Annotated rounds of an antibody Fv against a head-tail connector protein

An arginine sits on a helix of this target at the centre of the site, its long, positively charged side chain reached by both chains of the antibody. The target is a head-tail connector protein from Alphaproteobacteria, possibly one domain of it, and the binder is an antibody Fv. Whether any version binds is unknown: the structures are models, and every verdict on binding is a computed one, drawn from how a structure prediction model scored the interface.

Target sequence: MTDLSALKLHLRLDADDTSEDTLLEAKLAAATAMARAYTGTSRTGPVRDEAILKIAAELYENREADAAPVEALRLLDPFRNWTFG

Starting binder, heavy then light chain: VH: EVQLQESGPSLVKPSQTLSLTCSVTGDSVTSVMWSWIRKFPGNKLEYMGYIEDDGETSYHPSLKSRISITRDTSKNQYYLQLNSVTTEDTATYYCARNPFDYWGQGTSVTVSS VL: DIVLTQSPATLSVTPGDSVSLSCRASQSVVYALHWYQQKSHESPRLLIKYASMLESGIPSRFSGSGSGTDFTLSINSVETEDFGMYFCQQSLTDPYTFGGGTKLEIK

Predicted starting complex, target first:
């Protein structure tokens, strides 16, 4: 599950605090797009959900990084060539 | 290893439909997103669209009214259909697997009367 | 559409020189920016994904940096096999788009 509530929980933010909802939604959307482009699929799953939350969290917390959140993206490596249909 | 091969006509007349085939080996056309990309004279690349593993498609907005991307899973092929072509559709057409780690060799298509 | 503007359009260098190629996006693509090389009569080859992740099999003289709207591909000590076209591409927002390219040529 990669919704706003899940991201707030991941970041240990108060679910009732909506002051950063627009920013968090933007980070979640970017992370979702990055995971989709990295794997070539929108197929959901628990490990993909965890990678998206980690990417979003790193985008939220790390404003000056010149490098992608590589460890979070590499969680997606096993899903790159999934052919079981 | 994954290989992609484009096939189809090299010459199409204006107003006709361009139809291209991408034959895939080493992976399934249902595994990930599979794309069509074209390179115009003058080295401009355009991402035309893709078909997702579940069969959903996404197209470049400028092409949406005349493009279709489909697949045949039993042949492990996917297809480009571009209707109502003009000379501005003259380009080299590539099929590619997302995230663009494998490309076909490209097929040159000229639109001319 | 996100416009990617590459500069310079042509870069003339001698083998052994170090060079940097620029790609600027019309709006933030975060890290979803990739670099390709295309030599004459060949298909594009992925060099760098997600701004800085070197693709397997690509020589370490290639590196990438940047985020948001401003990205750089660097080649440390250009070799003769490196001459050709270089394209950036974004994958954050549909439609995916490419830059206009930089031609790296021998001086």
């Amino acid at each position: 599950m990669t919704d706003l509530s899940a991201l707030k929980l991941h970041l240990r933010l108060d679910a009732d605090d909506t002051s950063e909802d627009t920013l968090l939604e933007a980070k979640l959307a970017a992370a979702t797009a990055m995971a989709r482009a990295y794997t070539g699929t929108s197929r959901t799953g628990p490990v993909r959900d965890e990678a998206i939350l980690k990417i979003a969290a790193e985008l939220y917390e790390n404003r000056e990084a010149d490098a992608a959140p590589v460890e979070a993206l590499r969680l997606l490596d096993p899903f790159r060539n999934w052919t079981f249909g | 290893e994954v290989q992609l091969q484009e096939s189809g006509p090299s010459l199409v007349k204006p107003s006709q439909t361009l139809s291209l085939t991408c034959s895939v080996t080493g992976d399934s056309v249902t595994s990930v997103m599979w794309s069509w990309i074209r390179k115009f004279p003058g080295n401009k690349l355009e991402y035309m669209g893709y078909i997702e593993d579940d069969g959903e498609t996404s197209y470049h907005p400028s092409l949406k009214s005349r493009i279709s991307i489909t697949r045949d899973t039993s042949k492990n092929q996917y297809y480009l259909q571009l209707n109502s072509v003009t000379t501005e559709d003259t380009a080299t057409y590539y099929c590619a697997r997302n995230p663009f780690d494998y490309w076909g060799q490209g097929t040159s298509v000229t639109v001319s009367s | 559409d996100i416009v990617l503007t590459q500069s310079p359009a042509t870069l003339s260098v001698t083998p052994g020189d170090s060079v940097s190629l620029s790609c600027r996006a019309s709006q933030s693509v975060v890290y979803a920016l990739h670099w390709y090389q295309q030599k004459s009569h060949e298909s594009p080859r992925l060099l760098i994904k997600y701004a800085s992740m070197l693709e397997s099999g690509i020589p370490s003289r290639f590196s990438g940096s940047g985020s948001g709207t401003d990205f750089t591909l660097s080649i440390n000590s250009v070799e003769t096999e490196d001459f050709g076209m270089y394209f950036c591409q974004q994958s954050l927002t549909d439609p995916y788009t490419f830059g206009g390219g930089t031609k790296l040529e021998i001086k």

Numbering runs sequentially along each chain. Binder residues carry the prefix H: or L:, and residues without a prefix belong to the target. The arginine is Arg36. In the starting model H:Glu52 formed a salt bridge with it, as did L:Asp94, while H:Met33 and H:Tyr50 lay against it. Nearby, H:Asp53 paired with Arg43 and H:Asp101 with Arg80. The light chain covered a less polar area, with L:Tyr31 over Leu59, Ala67, Ala68 and Pro69. Each round below tested one or more swaps on the working design, meaning the best version so far.

1. The first round combined H:p.Ser31Ile in CDR-H1, L:p.Val30Gly in CDR-L1 and L:p.Tyr96Phe in CDR-L3. H:Ser31 had rested on Thr83 and L:Val30 on Leu59, while L:Tyr96 only grazed Arg36 and Ala37. Introduced into this binder, the trio was predicted to be a large setback for binding, so the working design stayed as it was. The model did not place the three new residues reliably, so their contacts cannot explain the result, nor can the blame be assigned to any one swap.

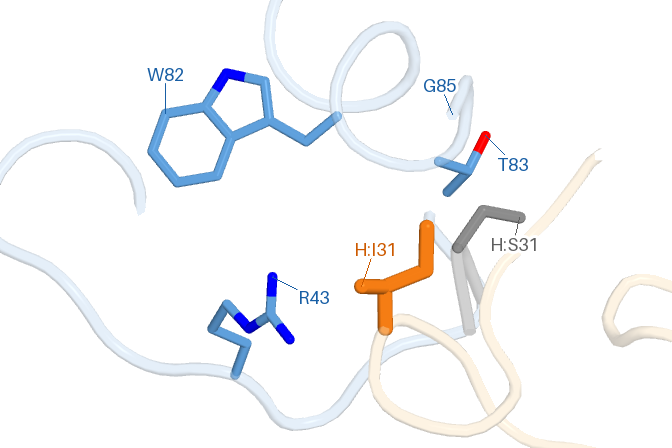
Close-up of H:p.Ser31Ile near target residues Arg43, Trp82, Thr83 and Gly85, with the old side chain in gray, the new one in orange and the target's residues in blue. These views use one predicted model apiece and draw its polar contacts as dashes; the text counts only contacts that most of the models share.

2. This round paired H:p.Met33Phe in CDR-H1 with H:p.Pro99Leu in CDR-H3. H:Met33 had covered Arg36 and Gly40 and shared a backbone-to-backbone hydrogen bond with Gly40; H:Pro99 had sat against Tyr38 and Arg80. Annotation for the binder: the pair was predicted to make it bind the target better, and both swaps were carried forward. H:Phe33 kept its predecessor's contacts and reached Thr41 as well, whereas H:Leu99 merely brushed Ala37. The salt bridge from L:Asp94 to Arg36 disappeared. The broader aromatic side chain at 33 may have helped, but the two swaps were not tested apart.

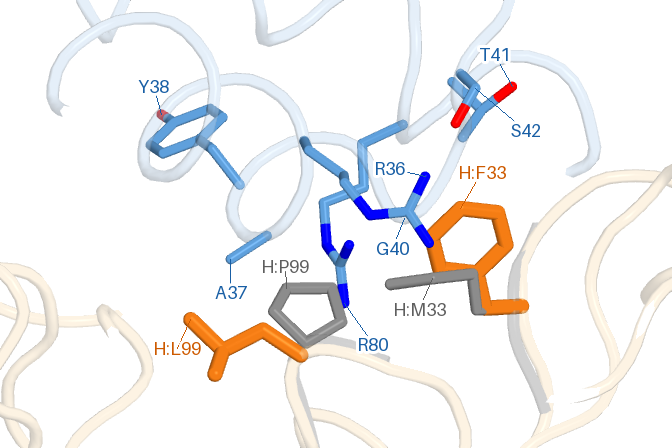
Close-up of H:p.Met33Phe and H:p.Pro99Leu near target residues Arg36, Ala37, Tyr38, Gly40, Thr41, Ser42 and Arg80.

3. Three swaps came together: H:p.Phe33Thr in CDR-H1, H:p.Glu52Trp in CDR-H2 and L:p.Tyr31Met in CDR-L1. H:Phe33 had covered Arg36, Gly40 and Thr41, and H:Glu52 held its salt bridge with Arg36. L:Tyr31 lay on Leu59, Ala67, Ala68 and Pro69, its side chain hydrogen-bonded to the backbone of Ala65 and Ala67. The triple variant's engagement with the target likely faded, by a wide margin in the prediction, and the working design was kept. H:Thr33 held on to Gly40 but lost Arg36 and Thr41. H:Trp52 lay on Arg36 and Thr41 without a charge to offer, and L:Met31 lost Leu59 and both hydrogen bonds. Removing the negative partner of Arg36 is a plausible part of the cost, though its share cannot be separated out.

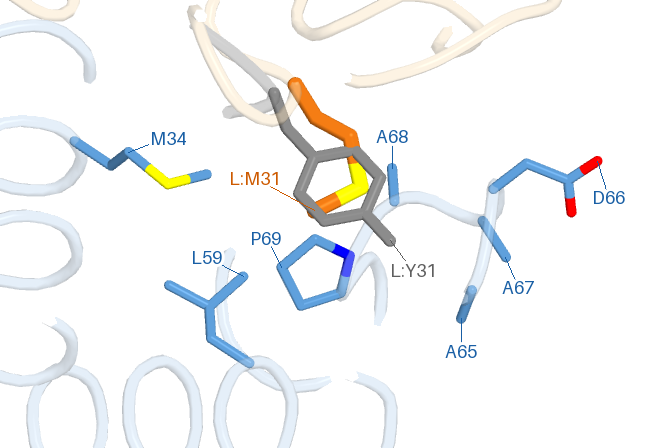
Close-up of L:p.Tyr31Met near target residues Met34, Leu59, Ala65, Asp66, Ala67, Ala68 and Pro69.

4. A single swap followed, L:p.Thr93Asp in CDR-L3. L:Thr93 had no steady contact with the target. Introduced into this binder, the aspartate was predicted to be a neutral change for binding, and it was not carried forward. L:Asp93 made no steady contact either, so the new charge probably had no close partner to act on.

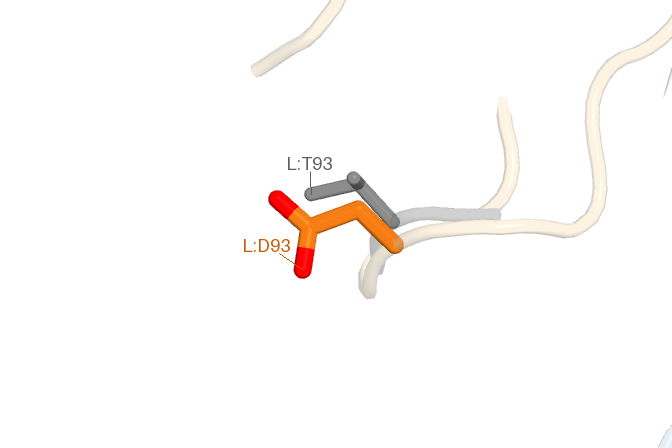
Close-up of L:p.Thr93Asp, with no target residue close enough to be drawn.

5. Another lone swap, L:p.Tyr31Phe, returned to CDR-L1. L:Tyr31 was still lying across Leu59, Ala67, Ala68 and Pro69, with its hydrogen bonds to the backbone of Ala65 and Ala67. Annotation for the binder: the swap was predicted to make it bind the target better, and L:Phe31 joined the working design. The ring kept its packing and added Asp66, while both hydrogen bonds went. Since nothing else was altered, the gain belongs to this swap; a purely nonpolar ring may simply suit this largely nonpolar patch better than one carrying a hydroxyl.

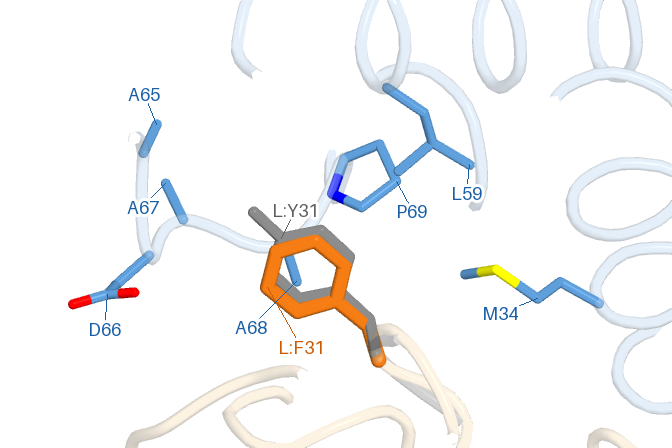
Close-up of L:p.Tyr31Phe near target residues Met34, Leu59, Ala65, Asp66, Ala67, Ala68 and Pro69.

6. H:p.Ser58His was tried alone, late in CDR-H2, where H:Ser58 had no steady contact. The variant's engagement with the target likely remained steady, and the serine was retained. H:His58 only skimmed Arg36, while H:Glu52 picked up a hydrogen bond to Ser42. So slight a touch probably had little to add beside an arginine that already had an acidic partner.

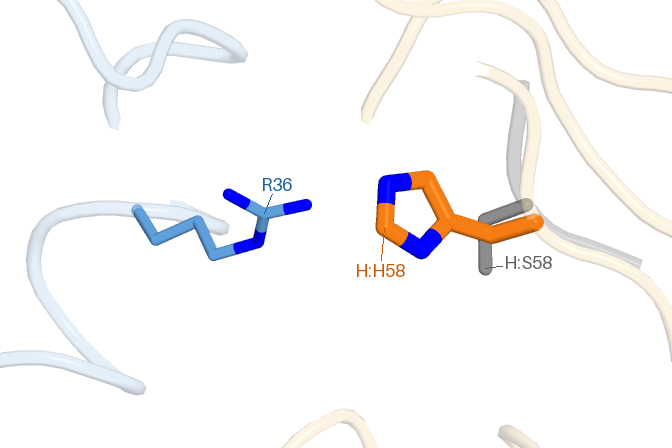
Close-up of H:p.Ser58His near target residue Arg36.

7. Two neighbours in CDR-H3 were changed at once, H:p.Phe100Leu and H:p.Asp101Gly. H:Phe100 had no steady contact, but H:Asp101 formed a salt bridge with Arg80. Introduced into this binder, the pair was predicted to be an improvement for binding, and both swaps were kept. H:Leu100 now made a hydrogen bond to Arg80 through its own backbone, and H:Gly101 touched nothing steadily. At the start of the heavy chain, H:Glu1 came to rest on Phe84 and Gly85, and H:Val2 formed a backbone-to-backbone hydrogen bond with Thr83. Those new contacts may have outweighed the lost salt bridge, but the contribution of each swap is unresolved.

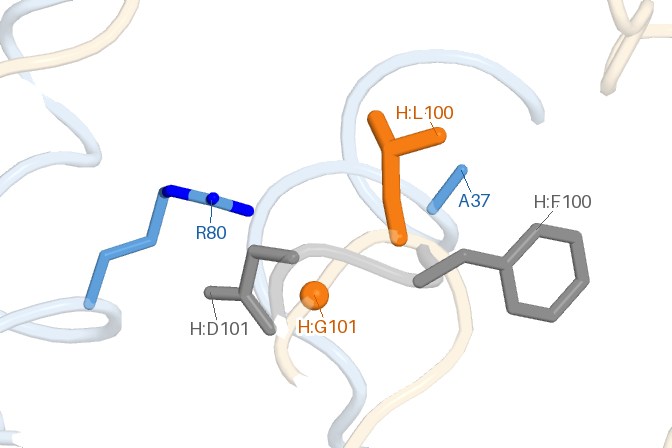
Close-up of H:p.Phe100Leu and H:p.Asp101Gly near target residues Ala37 and Arg80.

8. The light chain took three swaps: L:p.Phe31Tyr and L:p.Ala32Gly in CDR-L1, and L:p.Thr93Ser in CDR-L3. L:Phe31 was packed among Met34, Leu59, Ala65, Ala67, Ala68 and Pro69; L:Ala32 grazed Met34, and L:Thr93 had no steady contact. Annotation for the binder: the set was predicted to make it bind the target worse, and none of it was kept. L:Tyr31 recovered the hydrogen bonds to the backbone of Ala65 and Ala67, yet L:Gly32 and L:Ser93 made no steady contact. The heavy chain also lost H:Glu1 on Phe84, the H:Val2 bond to Thr83 and H:Leu99 on Ala37. Restoring a polar hydroxyl over the nonpolar patch may have contributed, in keeping with round 5.

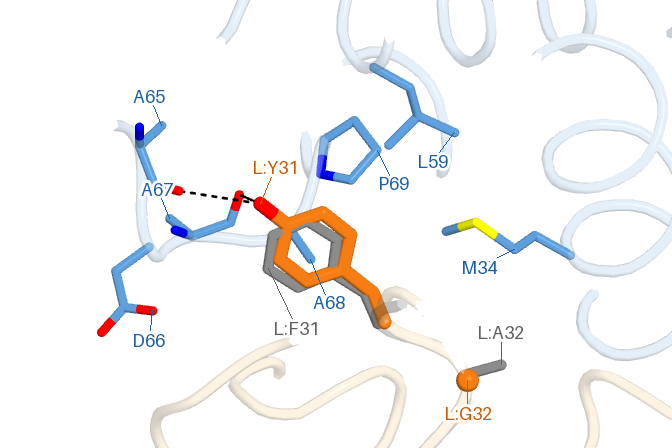
Close-up of L:p.Phe31Tyr and L:p.Ala32Gly near target residues Met34, Leu59, Ala65, Asp66, Ala67, Ala68 and Pro69.

9. H:p.Val32Asn in CDR-H1 was joined by H:p.Arg97Val at the start of CDR-H3. H:Val32 had grazed Thr39 and Gly40, while H:Arg97 lay against Trp82 and Phe84. The double variant's engagement with the target likely faded, and the working design was unchanged. H:Asn32 skimmed Gly40 and Trp82, and H:Val97 kept Phe84 but not Trp82. Backbone hydrogen bonds from H:Ser31 to Arg43 and from H:Leu100 to Arg80 were lost too. Valine is shorter than arginine, and may have covered too little of the aromatic pair.

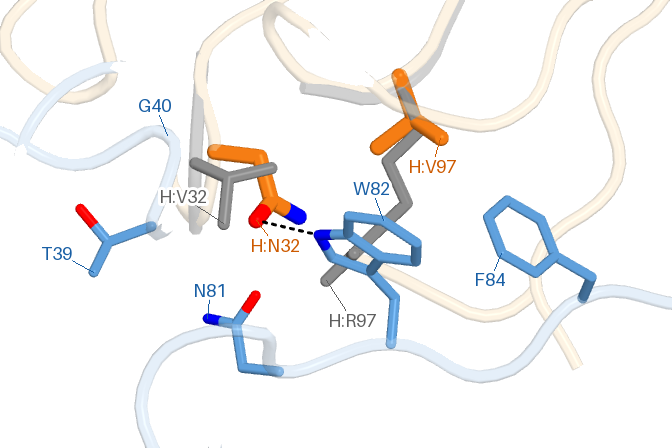
Close-up of H:p.Arg97Val and H:p.Val32Asn near target residues Thr39, Gly40, Asn81, Trp82 and Phe84.

10. Three consecutive CDR-H3 residues changed together: H:p.Asn98Gln, H:p.Leu99Ile and H:p.Leu100Phe. The side chain of H:Asn98 had hydrogen-bonded to the backbone of Thr39 and Gly40, H:Leu99 had packed against Arg36 and Ala37, and H:Leu100 had made its backbone hydrogen bond to Arg80. Introduced into this binder, the trio was predicted to be an improvement for binding, and all three swaps were carried forward. H:Gln98 now bonded to the backbone of Thr39 and Phe79 and to Arg80, while lying on Gly40. H:Ile99 kept Ala37 alone, and H:Phe100 covered Ala37, Tyr38 and Arg80 while keeping the backbone bond. A salt bridge from L:Glu55 to Arg80 was lost. Glutamine's longer amide side chain and the aromatic ring may both have helped, but no variant separates them.

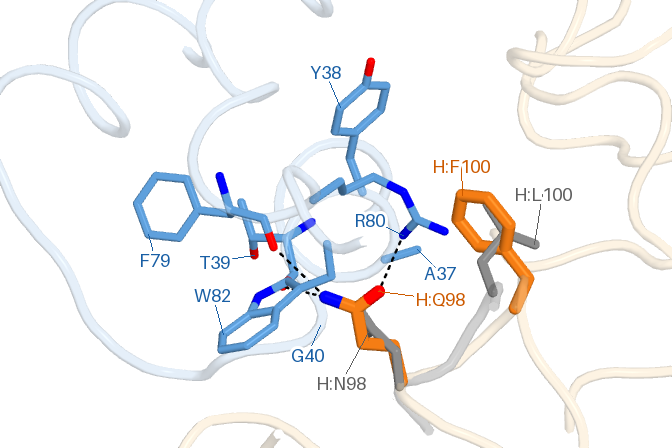
Close-up of H:p.Asn98Gln and H:p.Leu100Phe near target residues Ala37, Tyr38, Thr39, Gly40, Phe79, Arg80 and Trp82.

11. H:p.Phe33Met and L:p.Phe31Tyr put the starting residues back at both positions. H:Phe33 had covered Arg36, Gly40, Thr41 and Ser42, with its backbone bond to Gly40, and L:Phe31 had covered Leu59, Ala65, Ala67, Ala68 and Pro69. Annotation for the binder: the pair was predicted to make it bind the target worse, and both phenylalanines stayed. H:Met33 lost Thr41 and Ser42. L:Tyr31 regained its hydrogen bonds to the backbone of Ala65 and Ala67, and L:Tyr96 gained one to Arg36, but H:Asp53 lost its bonds to Ser42. Two aromatic, nonpolar faces were given up at once, which may explain the decline without dividing it between them.

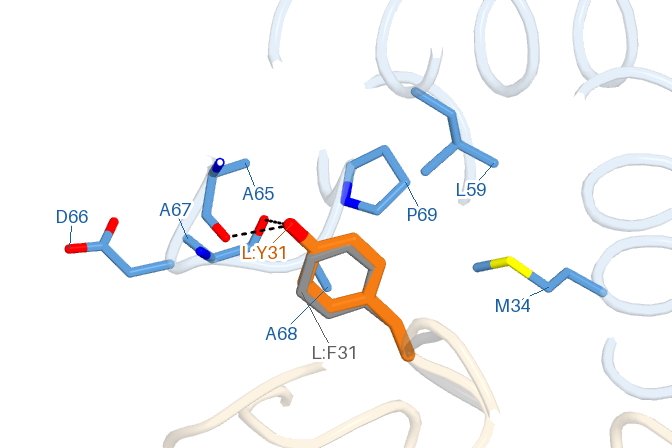
Close-up of L:p.Phe31Tyr near target residues Met34, Leu59, Ala65, Asp66, Ala67, Ala68 and Pro69.

12. H:p.Asp27Ser and H:p.Phe33Asp both fell in CDR-H1. H:Asp27 had lain on Trp82, and H:Phe33 again covered Arg36, Gly40, Thr41 and Ser42. The double variant's engagement with the target likely faded, with a large predicted loss, and neither swap was kept. H:Asp33 did form a salt bridge with Arg36, but contact with Thr41 and Ser42 went, as did the H:Tyr50 hydrogen bond to Arg36 and those from H:Asp53 to Ser42. H:Ser27 only skimmed Thr83. With H:Glu52 already paired to Arg36, a second acid was probably a poor trade for the aromatic ring.

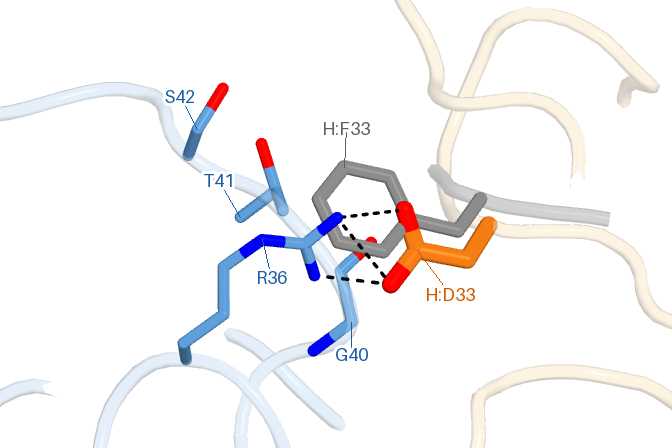
Close-up of H:p.Phe33Asp near target residues Arg36, Gly40, Thr41 and Ser42.

13. H:p.Ser31Arg in CDR-H1 accompanied H:p.Asp54Ser in CDR-H2. H:Ser31 had made a hydrogen bond to Arg43 through its backbone, and H:Asp54 had grazed Ser42. Introduced into this binder, the pair was predicted to be a neutral change for binding, and the working design was left alone. H:Arg31 kept the backbone bond and added packing on Trp82, while H:Ser54 still only grazed Ser42. Placing a positive charge near Arg43 may have offset the extra packing.

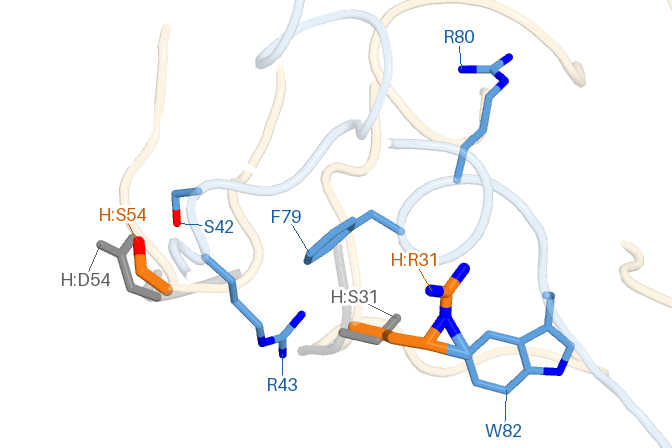
Close-up of H:p.Ser31Arg and H:p.Asp54Ser near target residues Ser42, Arg43, Phe79, Arg80 and Trp82.

14. H:p.Tyr50Gln in CDR-H2 was combined with H:p.Gln98Asp in CDR-H3. H:Tyr50 had hydrogen-bonded to Arg36; H:Gln98 had held the backbone of Thr39 and Phe79, along with Arg80, and rested on Gly40. Annotation for the binder: the pair was predicted to make it bind the target much worse, and neither swap was adopted. H:Gln50 had no steady contact, and H:Asp98 only brushed Gly40 and Arg80. H:Ile99 also left Ala37. Aspartate's shorter side chain may have been unable to replace glutamine's hydrogen bonds, though the loss at 50 is mixed in.

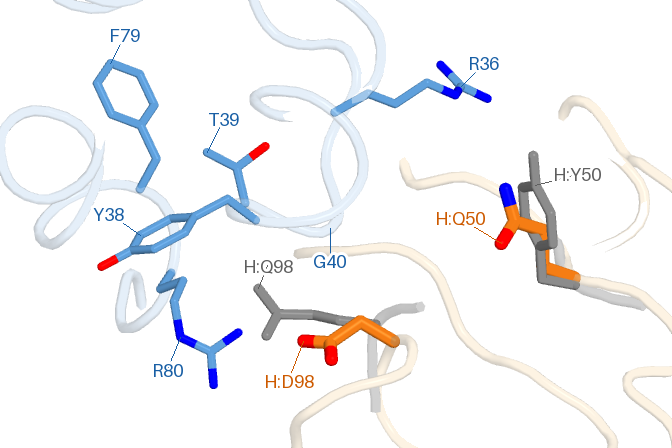
Close-up of H:p.Gln98Asp and H:p.Tyr50Gln near target residues Arg36, Tyr38, Thr39, Gly40, Phe79 and Arg80.

15. H:p.Gln98Glu in CDR-H3 was tested with L:p.Leu54Tyr in CDR-L2. H:Gln98 had the same bonds as before, and L:Leu54 had grazed Arg74. The double variant's engagement with the target likely faded, and the working design stood. H:Glu98 formed a salt bridge with Arg80 and stayed on Gly40, but lost the backbone of Thr39 and Phe79. H:Phe100 came away from Arg80, and L:Tyr54 had no steady contact. The charge pair probably did not repay the lost hydrogen bonds.

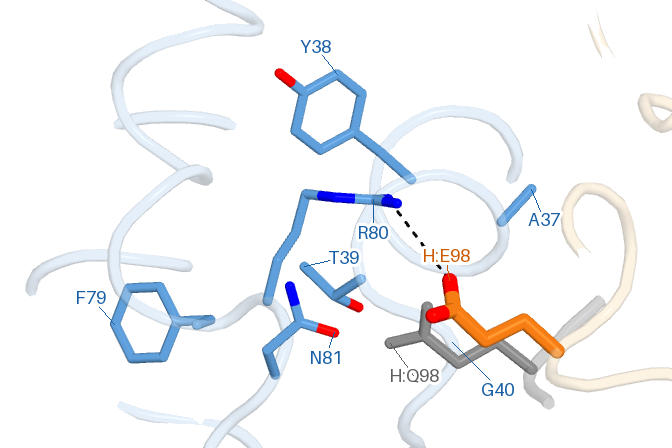
Close-up of H:p.Gln98Glu near target residues Ala37, Tyr38, Thr39, Gly40, Phe79, Arg80 and Asn81.

The best design overall was the one that emerged from round 10, predicted to be far better than the start. It differs from the start by phenylalanine at H:33 and L:31, glutamine at H:98, isoleucine at H:99 and glycine at H:101; H:100 ended as phenylalanine, as it began.

Final binder, heavy then light chain: VH: EVQLQESGPSLVKPSQTLSLTCSVTGDSVTSVFWSWIRKFPGNKLEYMGYIEDDGETSYHPSLKSRISITRDTSKNQYYLQLNSVTTEDTATYYCARQIFGYWGQGTSVTVSS VL: DIVLTQSPATLSVTPGDSVSLSCRASQSVVFALHWYQQKSHESPRLLIKYASMLESGIPSRFSGSGSGTDFTLSINSVETEDFGMYFCQQSLTDPYTFGGGTKLEIK

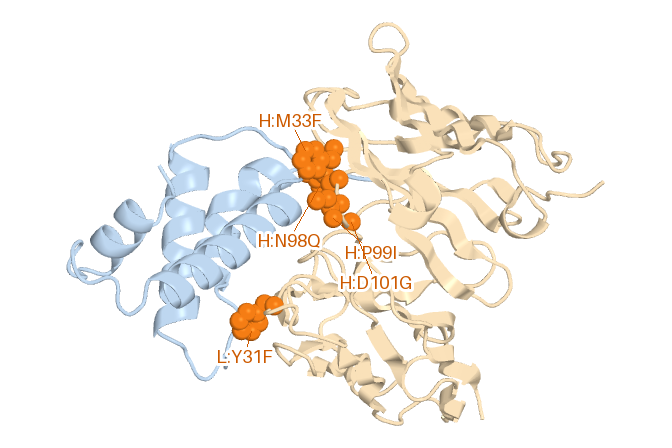
The whole final complex, with the target in pale blue, the binder in pale orange and the side chains that differ from the start as orange spheres.

The predictions favor a binder that meets this target's arginines without relying on charge alone. Around Arg36, they favor an acid at H:52, tyrosine at H:50 and a broad aromatic side chain at H:33; threonine, methionine and aspartate at H:33 all fell in losing rounds, always alongside other swaps. At H:98, they favor a long, neutral side chain able to hydrogen-bond with the backbone of Thr39 and Phe79 as well as Arg80. Acids there lost those backbone bonds, again in mixed rounds. Near Trp82 and Phe84, arginine at H:97 looks worth keeping, though its replacement was never tested alone.

The clearest lesson is at L:31, where phenylalanine over Leu59, Ala67, Ala68 and Pro69 was favored over tyrosine in a lone swap. H:58 and L:93, also tested alone, seem to matter little. H:99 and H:100 remain less certain, since their residues changed only in company, and leucine and phenylalanine at H:100 each arrived in a winning set. What to avoid, on these predictions, is trading a well-packed ring or a set of backbone hydrogen bonds for one more charge.